User: Which surface of the target does this minibinder cover? The target is large ribosomal subunit protein uL11m from leotiomyceta.

Target sequence: MSKGRAAGGVDQIVKLIVGAGQASPSPPVGPALGSKGVKSMDFCKEFNARTAHITTGTPMPCRVVVRPDRSFTFDVRTPHTSWLLLNAADAPVKKGSRKGASNPGHETVGSISLKHVYEIAKIKQTELRLSGLSLEGLCRSIIFQAKSIGINVVP

Starting binder: ESIEEQIRKLRKFKKLGKGDLKELKENKAEAKRKLEEDPKSDYEWDYPELKELVKAMEAALKDISEQIAALEAMQ

The predicted pose of the binder on its target:
């Protein structure tokens, strides 16, 4: 078998952040998937169905794998830990999104409880468990991350 | 709560955090190695999260060390 056989079977990856329940064929989703030959409405219907149980608008990282035959699969990951923390803390919105402290350790943008930490840890558990962290270690990591962006953690 | 007790609690929390940081760094290095082997693997998701967690942990441990020093100066 010769080396360099044409790779007509090479999958293409499209990475997106899409609001739960809010996928639509408008930019950036439509052009990003359409340029790969994917019917963007098919993705939107499946994504919205799969994220129907999640609070609408929650920013969900999504990886779409497009096969050479133009079929696709995708997986959806939980929001970034920093987003979950800022949302739980009800941090002030600046320039359209919640922001952490400019000078952590000297200013606070909100507070969360240990119950919030545990809930976030359970959300991230399966994704970060692939990295080997225990639930207890993940909780501590989330507490440290909260402190690094100016979120006070209370019992 | 006394200054001494606050320092003790911060030092305990710092010690546990250092252990977590070591584990996170090991997992980050493993995720990077796995991505070099297969750039399309699920480690594509893990590595950026691990990078963010390591950076956040390092910053928090530095801040805790500064808090301890400030409390020690008050004694």
């Amino acid at each position: 078998m010769s080396k360099g056989r044409a790779a007509g079977g090479v999958d293409q990856i499209v990475k997106l952040i899409v609001g739960a329940g809010q996928a639509s064929p408008s930019p950036p989703v439509g052009p990003a998937l359409g340029s790969k030959g994917v019917k963007s409405m098919d993705f939107c219907k499946e994504f919205n169905a799969r994220t129907a149980h999640i609070t609408t608008g929650t920013p969900m990282p999504c990886r779409v794998v497009v096969r050479p035959d133009r079929s696709f699969t995708f997986d959806v990951r939980t929001p970034h830990t920093s987003w979950l923390l800022l949302n739980a803390a009800d941090a002030p919105v600046k320039k359209g999104s919640r922001k952490g402290a400019s000078n952590p350790g000297h200013e606070t943008v909100g507070s969360i409880s240990l119950k919030h930490v545990y809930e976030i840890a359970k959300i991230k558990q399966t994704e970060l468990r692939l990295s080997g962290l225990s639930l207890e270690g993940l909780c501590r990591s989330i507490i440290f991350q909260a402190k690094s962006i100016g979120i006070n953690v209370v019992p | 709560e006394s200054i001494e007790e606050q320092i003790r609690k911060l030092r305990k929390f710092k010690k546990l955090g250092k252990g977590d940081l070591k584990e996170l760094k090991e997992n980050k290095a493993e995720a990077k190695r796995k991505l070099e082997e297969d750039p399309k693997s699920d480690y594509e998701w893990d590595y950026p999260e691990l990078k963010e967690l390591v950076k956040a942990m390092e910053a928090a441990l530095k801040d805790i060390s500064e808090q301890i020093a400030a409390l020690e100066a008050m004694q």

Reply: The binder's two helices lie against a target helix bearing Arg140, Phe144 and Gln145, and the preceding loop around Leu133. Its connecting loop and the start of helix 2 reach a basic patch formed by target Lys15, Arg63 and Arg77. All structures here are computer models, and the effects on binding are predicted from them, not measured.

User: How does the first trial, Asn27→Ile + Leu50→Ile, compare with the starting baseline?

Reply: It ranks about the same, so the baseline stays. In helix 1, Asn27 hydrogen-bonds to the backbone of target Ser131, whereas isoleucine only grazes that loop. In helix 2, Leu50 rests against the same serine, but its replacement finds no lasting partner. Neither original contact appears essential.

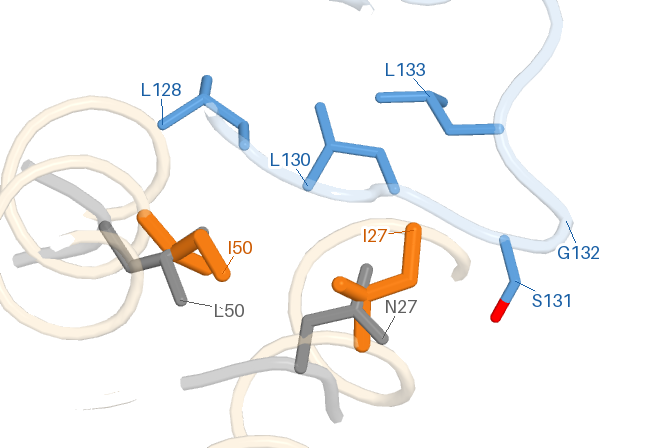
Asn27→Ile + Leu50→Ile near target Leu130, Ser131 and Leu133, with old side chains gray, new ones orange and target residues blue. Each close-up shows one of several predicted models, with close polar atoms joined by dashes; the text counts only contacts that most of the models share.

User: What about Asp20→Glu?

Reply: That ranks lower and is dropped. Asp20, in helix 1, forms a salt bridge with target Arg140. Glutamate keeps the charge, so its extra length may be the problem, but the variant cannot be placed reliably enough to tell.

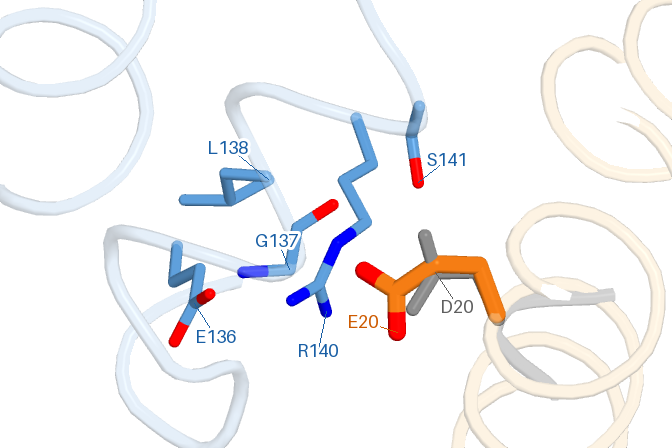
Asp20→Glu near target Glu136, Gly137 and Arg140.

User: And Asn27→Gln?

Reply: The ranking is essentially unchanged, and Asn27 stays. The longer amide gives up target Ser131 to lie against Leu130, while binder Glu49 gains a hydrogen bond to the backbone of target Thr81. The exchange seems roughly even.

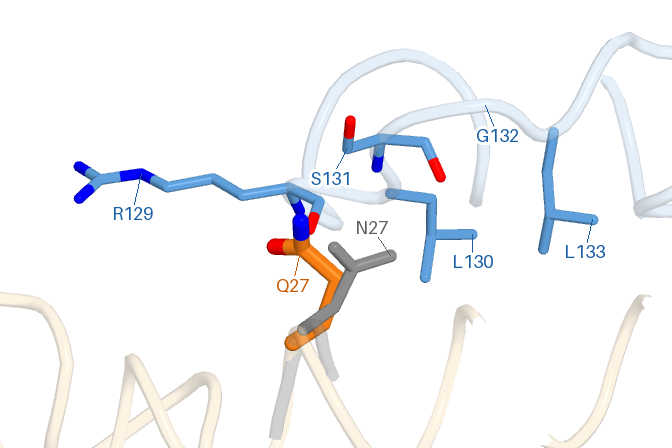
Asn27→Gln beside the target loop from Arg129 to Leu133.

User: How does Lys40→Asp + Leu53→Arg fare?

Reply: It ranks far higher and becomes the baseline. In helix 2, Arg53 keeps leucine's contact with target Gln145 and adds hydrogen bonds to that residue and Thr81, which a hydrocarbon side chain cannot make. In the binder's loop, Asp40 loses lysine's hydrogen bond to the backbone of target Asp11 but still meets Ile13 and Arg63. An acid may suit that basic patch, though this trial cannot divide the credit between the mutations.

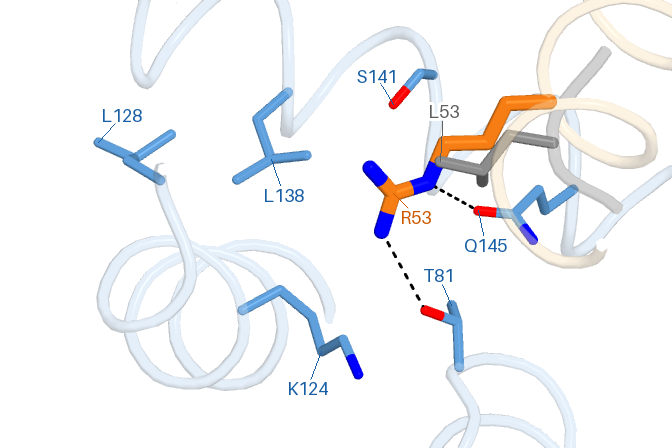
Leu53→Arg among target Thr81, Ser141 and Gln145.

User: What happens with Leu16→Glu + Asp46→Glu?

Reply: The pair ranks lower and is set aside. Position 16, in helix 1, goes from touching target Arg140 to forming a salt bridge with it. In helix 2, Asp46 pairs with target Arg77 and Arg129, but Glu46 keeps only Arg129 and, along with binder Glu49, sits near the negative charge of target Glu127. Binder Trp45 also loses target Arg77. These costs may outweigh the new bridge.

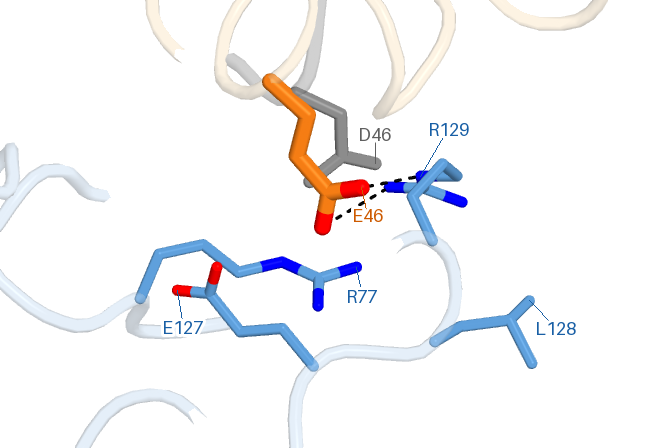
Asp46→Glu with target Arg77, Glu127 and Arg129.

User: What does Glu23→Ile do?

Reply: It lifts the design much higher in rank and is carried forward. Glu23, in helix 1, lies against target Gly132, while isoleucine meets Leu133, a plausible hydrophobic match. The binder also shifts: its Asp20 trades the salt bridge with target Arg140 for hydrogen bonds to Ser134, and its Asn27 bonds to the backbone of target Arg129. The gain may partly reflect this new seating.

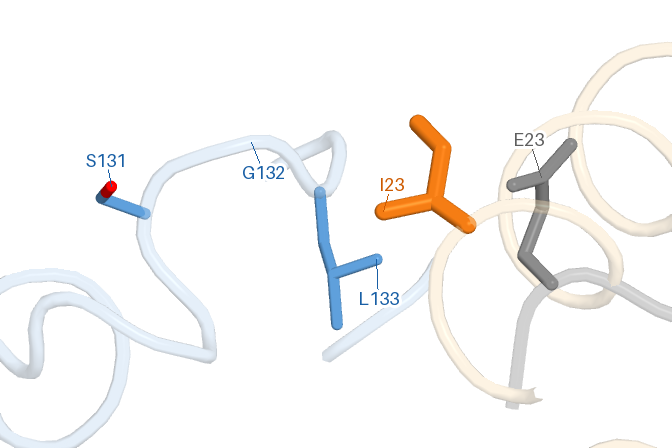
Glu23→Ile beside target Ser131, Gly132 and Leu133.

User: And Glu52→Asn?

Reply: It ranks about level with the baseline and is not kept. Either side chain at this helix 2 position only brushes target Gln145, which may be why the swap matters little, despite some rearranged contacts nearby.

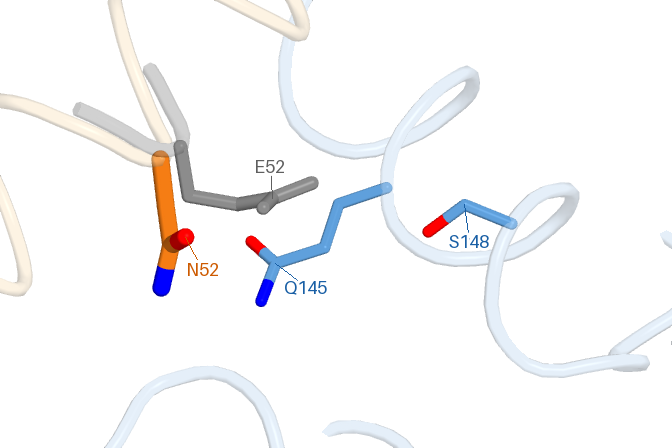
Glu52→Asn near target Gln145 and Ser148.

User: How about Glu44→Arg?

Reply: This variant ranks lower, leaving the baseline as it is. Glu44, at the start of helix 2, forms a salt bridge with target Lys15, and arginine probably turns that attraction into repulsion. Binder Asp40 also loses its backbone hydrogen bond to target Arg63 and the salt bridge it makes with Lys15 in the current baseline.

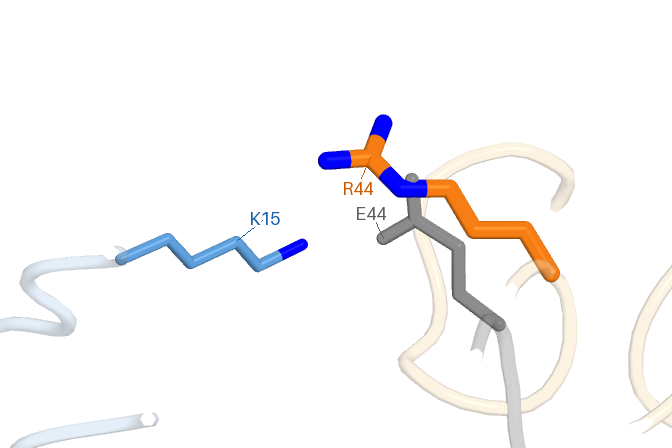
Glu44→Arg next to target Lys15.

User: And Glu44→Tyr at the same position?

Reply: Tyrosine ranks higher and joins the baseline. It gives up the salt bridge but stays against target Lys15, perhaps because a broad ring suits lysine's long carbon chain and positive tip. Nearby, binder Asp40 gains contact with target Ile13, and the backbone of binder Ser41 hydrogen-bonds to target Arg63.

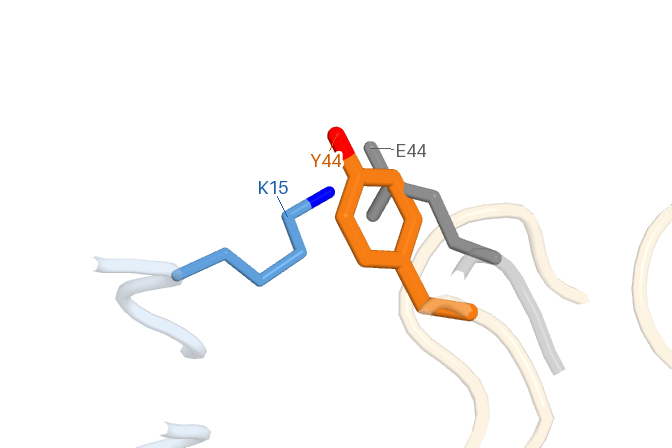
Glu44→Tyr next to target Lys15.

User: Where does Tyr44→Gln land?

Reply: Lower in the ranking, so tyrosine remains. Glutamine still touches target Lys15, but binder Asp40 loses its salt bridge to that lysine. The ring may offer a better surface or help position the lysine for the aspartate.

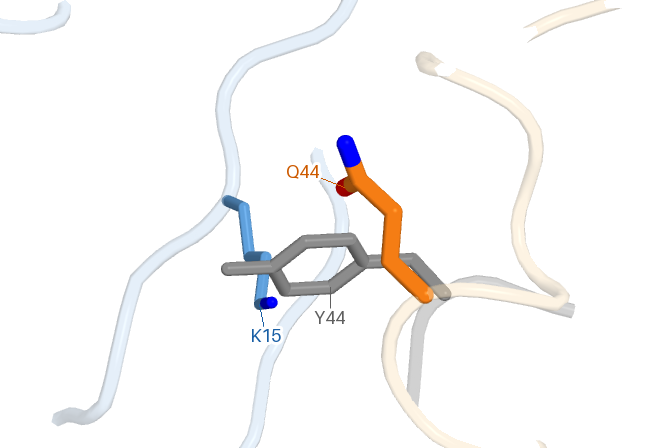
Tyr44→Gln next to target Lys15.

User: What comes of Asp20→Tyr?

Reply: The design ranks lower, and Asp20 is retained. The aspartate nestles against target Leu133 and hydrogen-bonds to the side chain and backbone of Ser134. With tyrosine, the binder sits differently and the ring meets target Val76, Arg77 and Thr78, suggesting that it fits the original site poorly.

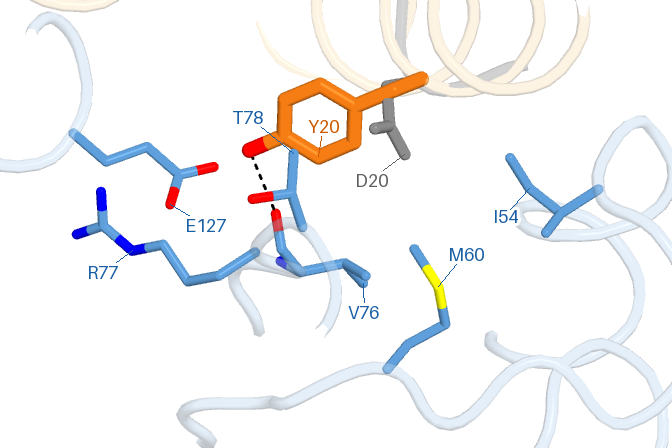
Asp20→Tyr near target Val76, Arg77 and Thr78, with the old binder overlaid on the new pose.

User: What about Asp46→Pro?

Reply: It ranks far lower and is discarded. Proline cannot replace the salt bridges from Asp46 to target Arg77 and Arg129, and it may also distort the beginning of helix 2. The variant's placement is too uncertain to confirm either explanation.

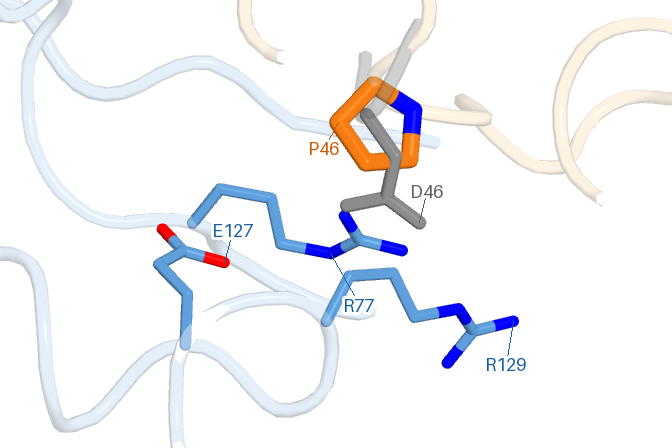
Asp46→Pro near target Arg77, Glu127 and Arg129, with the variant overlaid on the earlier design's pose.

User: How does Asp40→Glu + Met57→Val compare?

Reply: Together they rank much lower, and neither is kept. Glu40 holds on to target Ile13 and Arg63 but lacks the salt bridge with Lys15. In helix 2, Met57 spans target Gly137 and Ser141, whereas the shorter valine reaches only Ser141. Binder Leu16 and Asp20 also lose contacts with target Ser134. Side-chain length may matter at either mutated site.

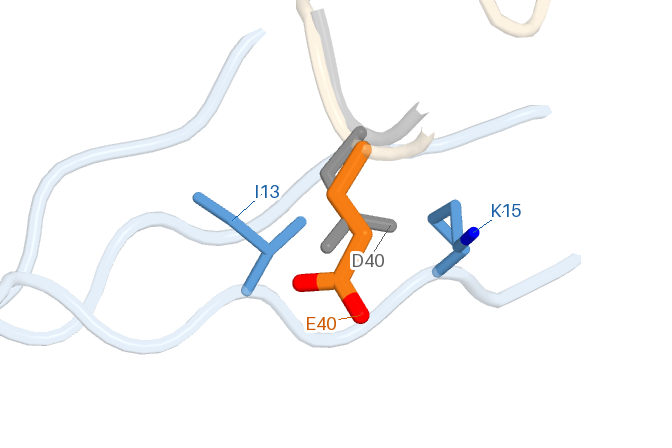
Asp40→Glu beside target Ile13 and Lys15.

User: And Glu49→Ala?

Reply: Alanine puts the design far lower in rank, so Glu49 stays. From helix 2, the glutamate hydrogen-bonds to target Thr81 and leans on Leu130, while alanine makes no consistent contact. Binder helix 1 also moves its contacts from target Ser134 and Glu136 toward Arg140 and Phe144, so Glu49 may help seat the whole binder.

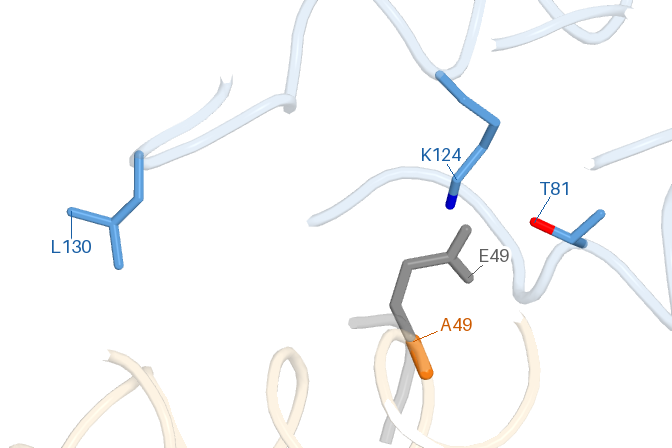
Glu49→Ala among target Thr81, Lys124 and Leu130.

User: What is the result of Asp40→Val + Trp45→Tyr?

Reply: A much lower rank, and the baseline holds. Val40 only skims target Ile13, without aspartate's bonds to Lys15 and Arg63. Trp45, early in helix 2, spreads across the target's strands. Tyrosine keeps target Pro61, Cys62 and Arg77 and adds a hydrogen bond to the backbone of Leu16, but no longer covers Lys15, Ile17 or His80. The smaller ring, the missing acid or both could be responsible.

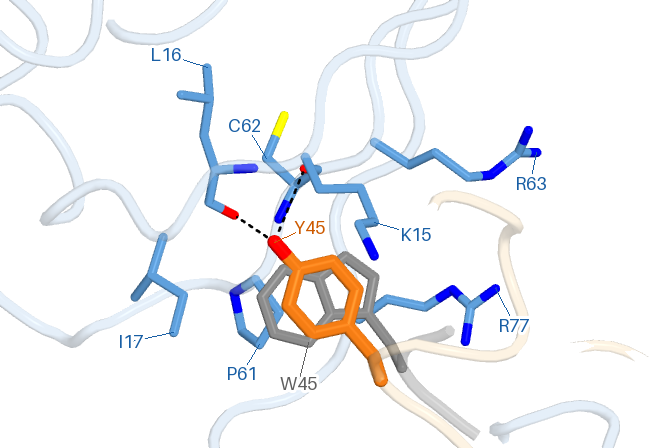
Trp45→Tyr with target Lys15, Leu16, Ile17, Pro61, Cys62 and Arg77.

User: What does Asp40→Lys do by itself?

Reply: Restoring the starting lysine ranks lower, so Asp40 remains. Contacts with target Ile13 and Arg63 persist, but the salt bridge with Lys15 disappears. This isolates a benefit of aspartate in the present baseline, most likely from its charge.

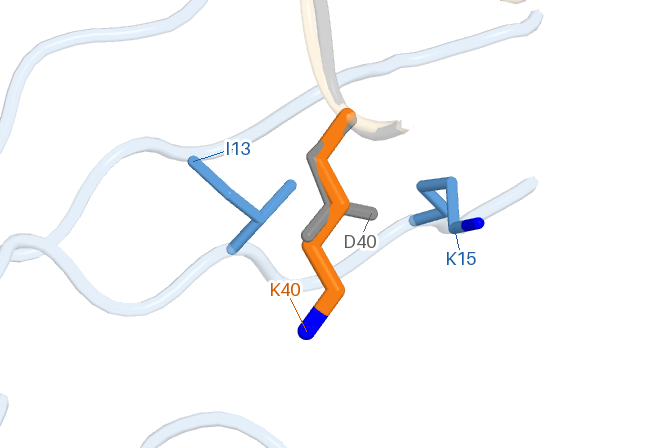
Asp40→Lys beside target Ile13 and Lys15.

User: And Asp20→Leu + Ala56→Gln?

Reply: That combination ranks far lower and is not adopted. The binder takes a different position, with Leu20 against target Ile54 and Thr78, away from Leu133 and Ser134. In helix 2, Ala56 sits against target Ser141, whereas Gln56 hardly reaches target Gln125 and Thr126. Lost hydrogen bonds at position 20 or added bulk at 56 could each displace the binder.

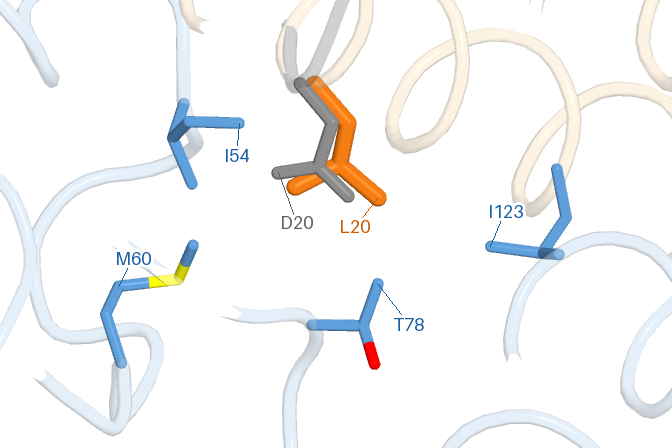
Asp20→Leu near target Ile54 and Thr78, with the old binder overlaid on the new pose.

User: Which design ranks highest overall?

Reply: The one carrying Glu23→Ile + Lys40→Asp + Glu44→Tyr + Leu53→Arg. It ranks far higher than the start, and its interface is predicted with confidence.

Its sequence: ESIEEQIRKLRKFKKLGKGDLKILKENKAEAKRKLEEDPDSDYYWDYPELKERVKAMEAALKDISEQIAALEAMQ

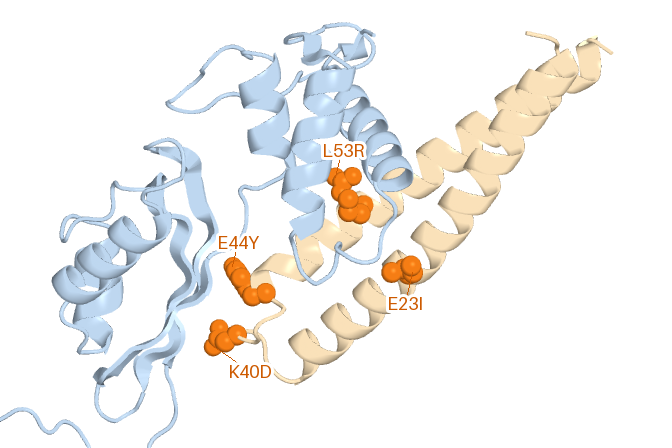
The whole final complex, with the target pale blue, the binder pale orange and side chains that differ from the start as orange spheres.

User: So what does this target want from a binder?

Reply: At the basic patch, the predictions favor short acids and aromatic rings: binder Asp40 and Tyr44 at target Lys15, and binder Asp46 at target Arg77 and Arg129. Binder Trp45 covers the strands, though no trial isolates its contribution.

Along helix 1, they favor hydrophobic Ile23 against target Leu133, and a small hydrogen-bonding residue, binder Asp20, at target Ser134. Along helix 2, they favor the long, polar Glu49 reaching target Thr81. Hydrogen-bonding Arg53, small Ala56 and flexible Met57 on the binder appear to suit the target's helix around Ser141, but each changes only alongside another mutation. Binder positions 27, 50 and 52 tolerate the substitutions tried.

The predictions argue against positive charges facing target Lys15 and, on the binder, against larger residues at 20, proline at 46 and alanine at 49. Even keeping the charge calls for care, since every variant that lengthens an interface aspartate to glutamate ranks lower, whether alone or paired with another mutation.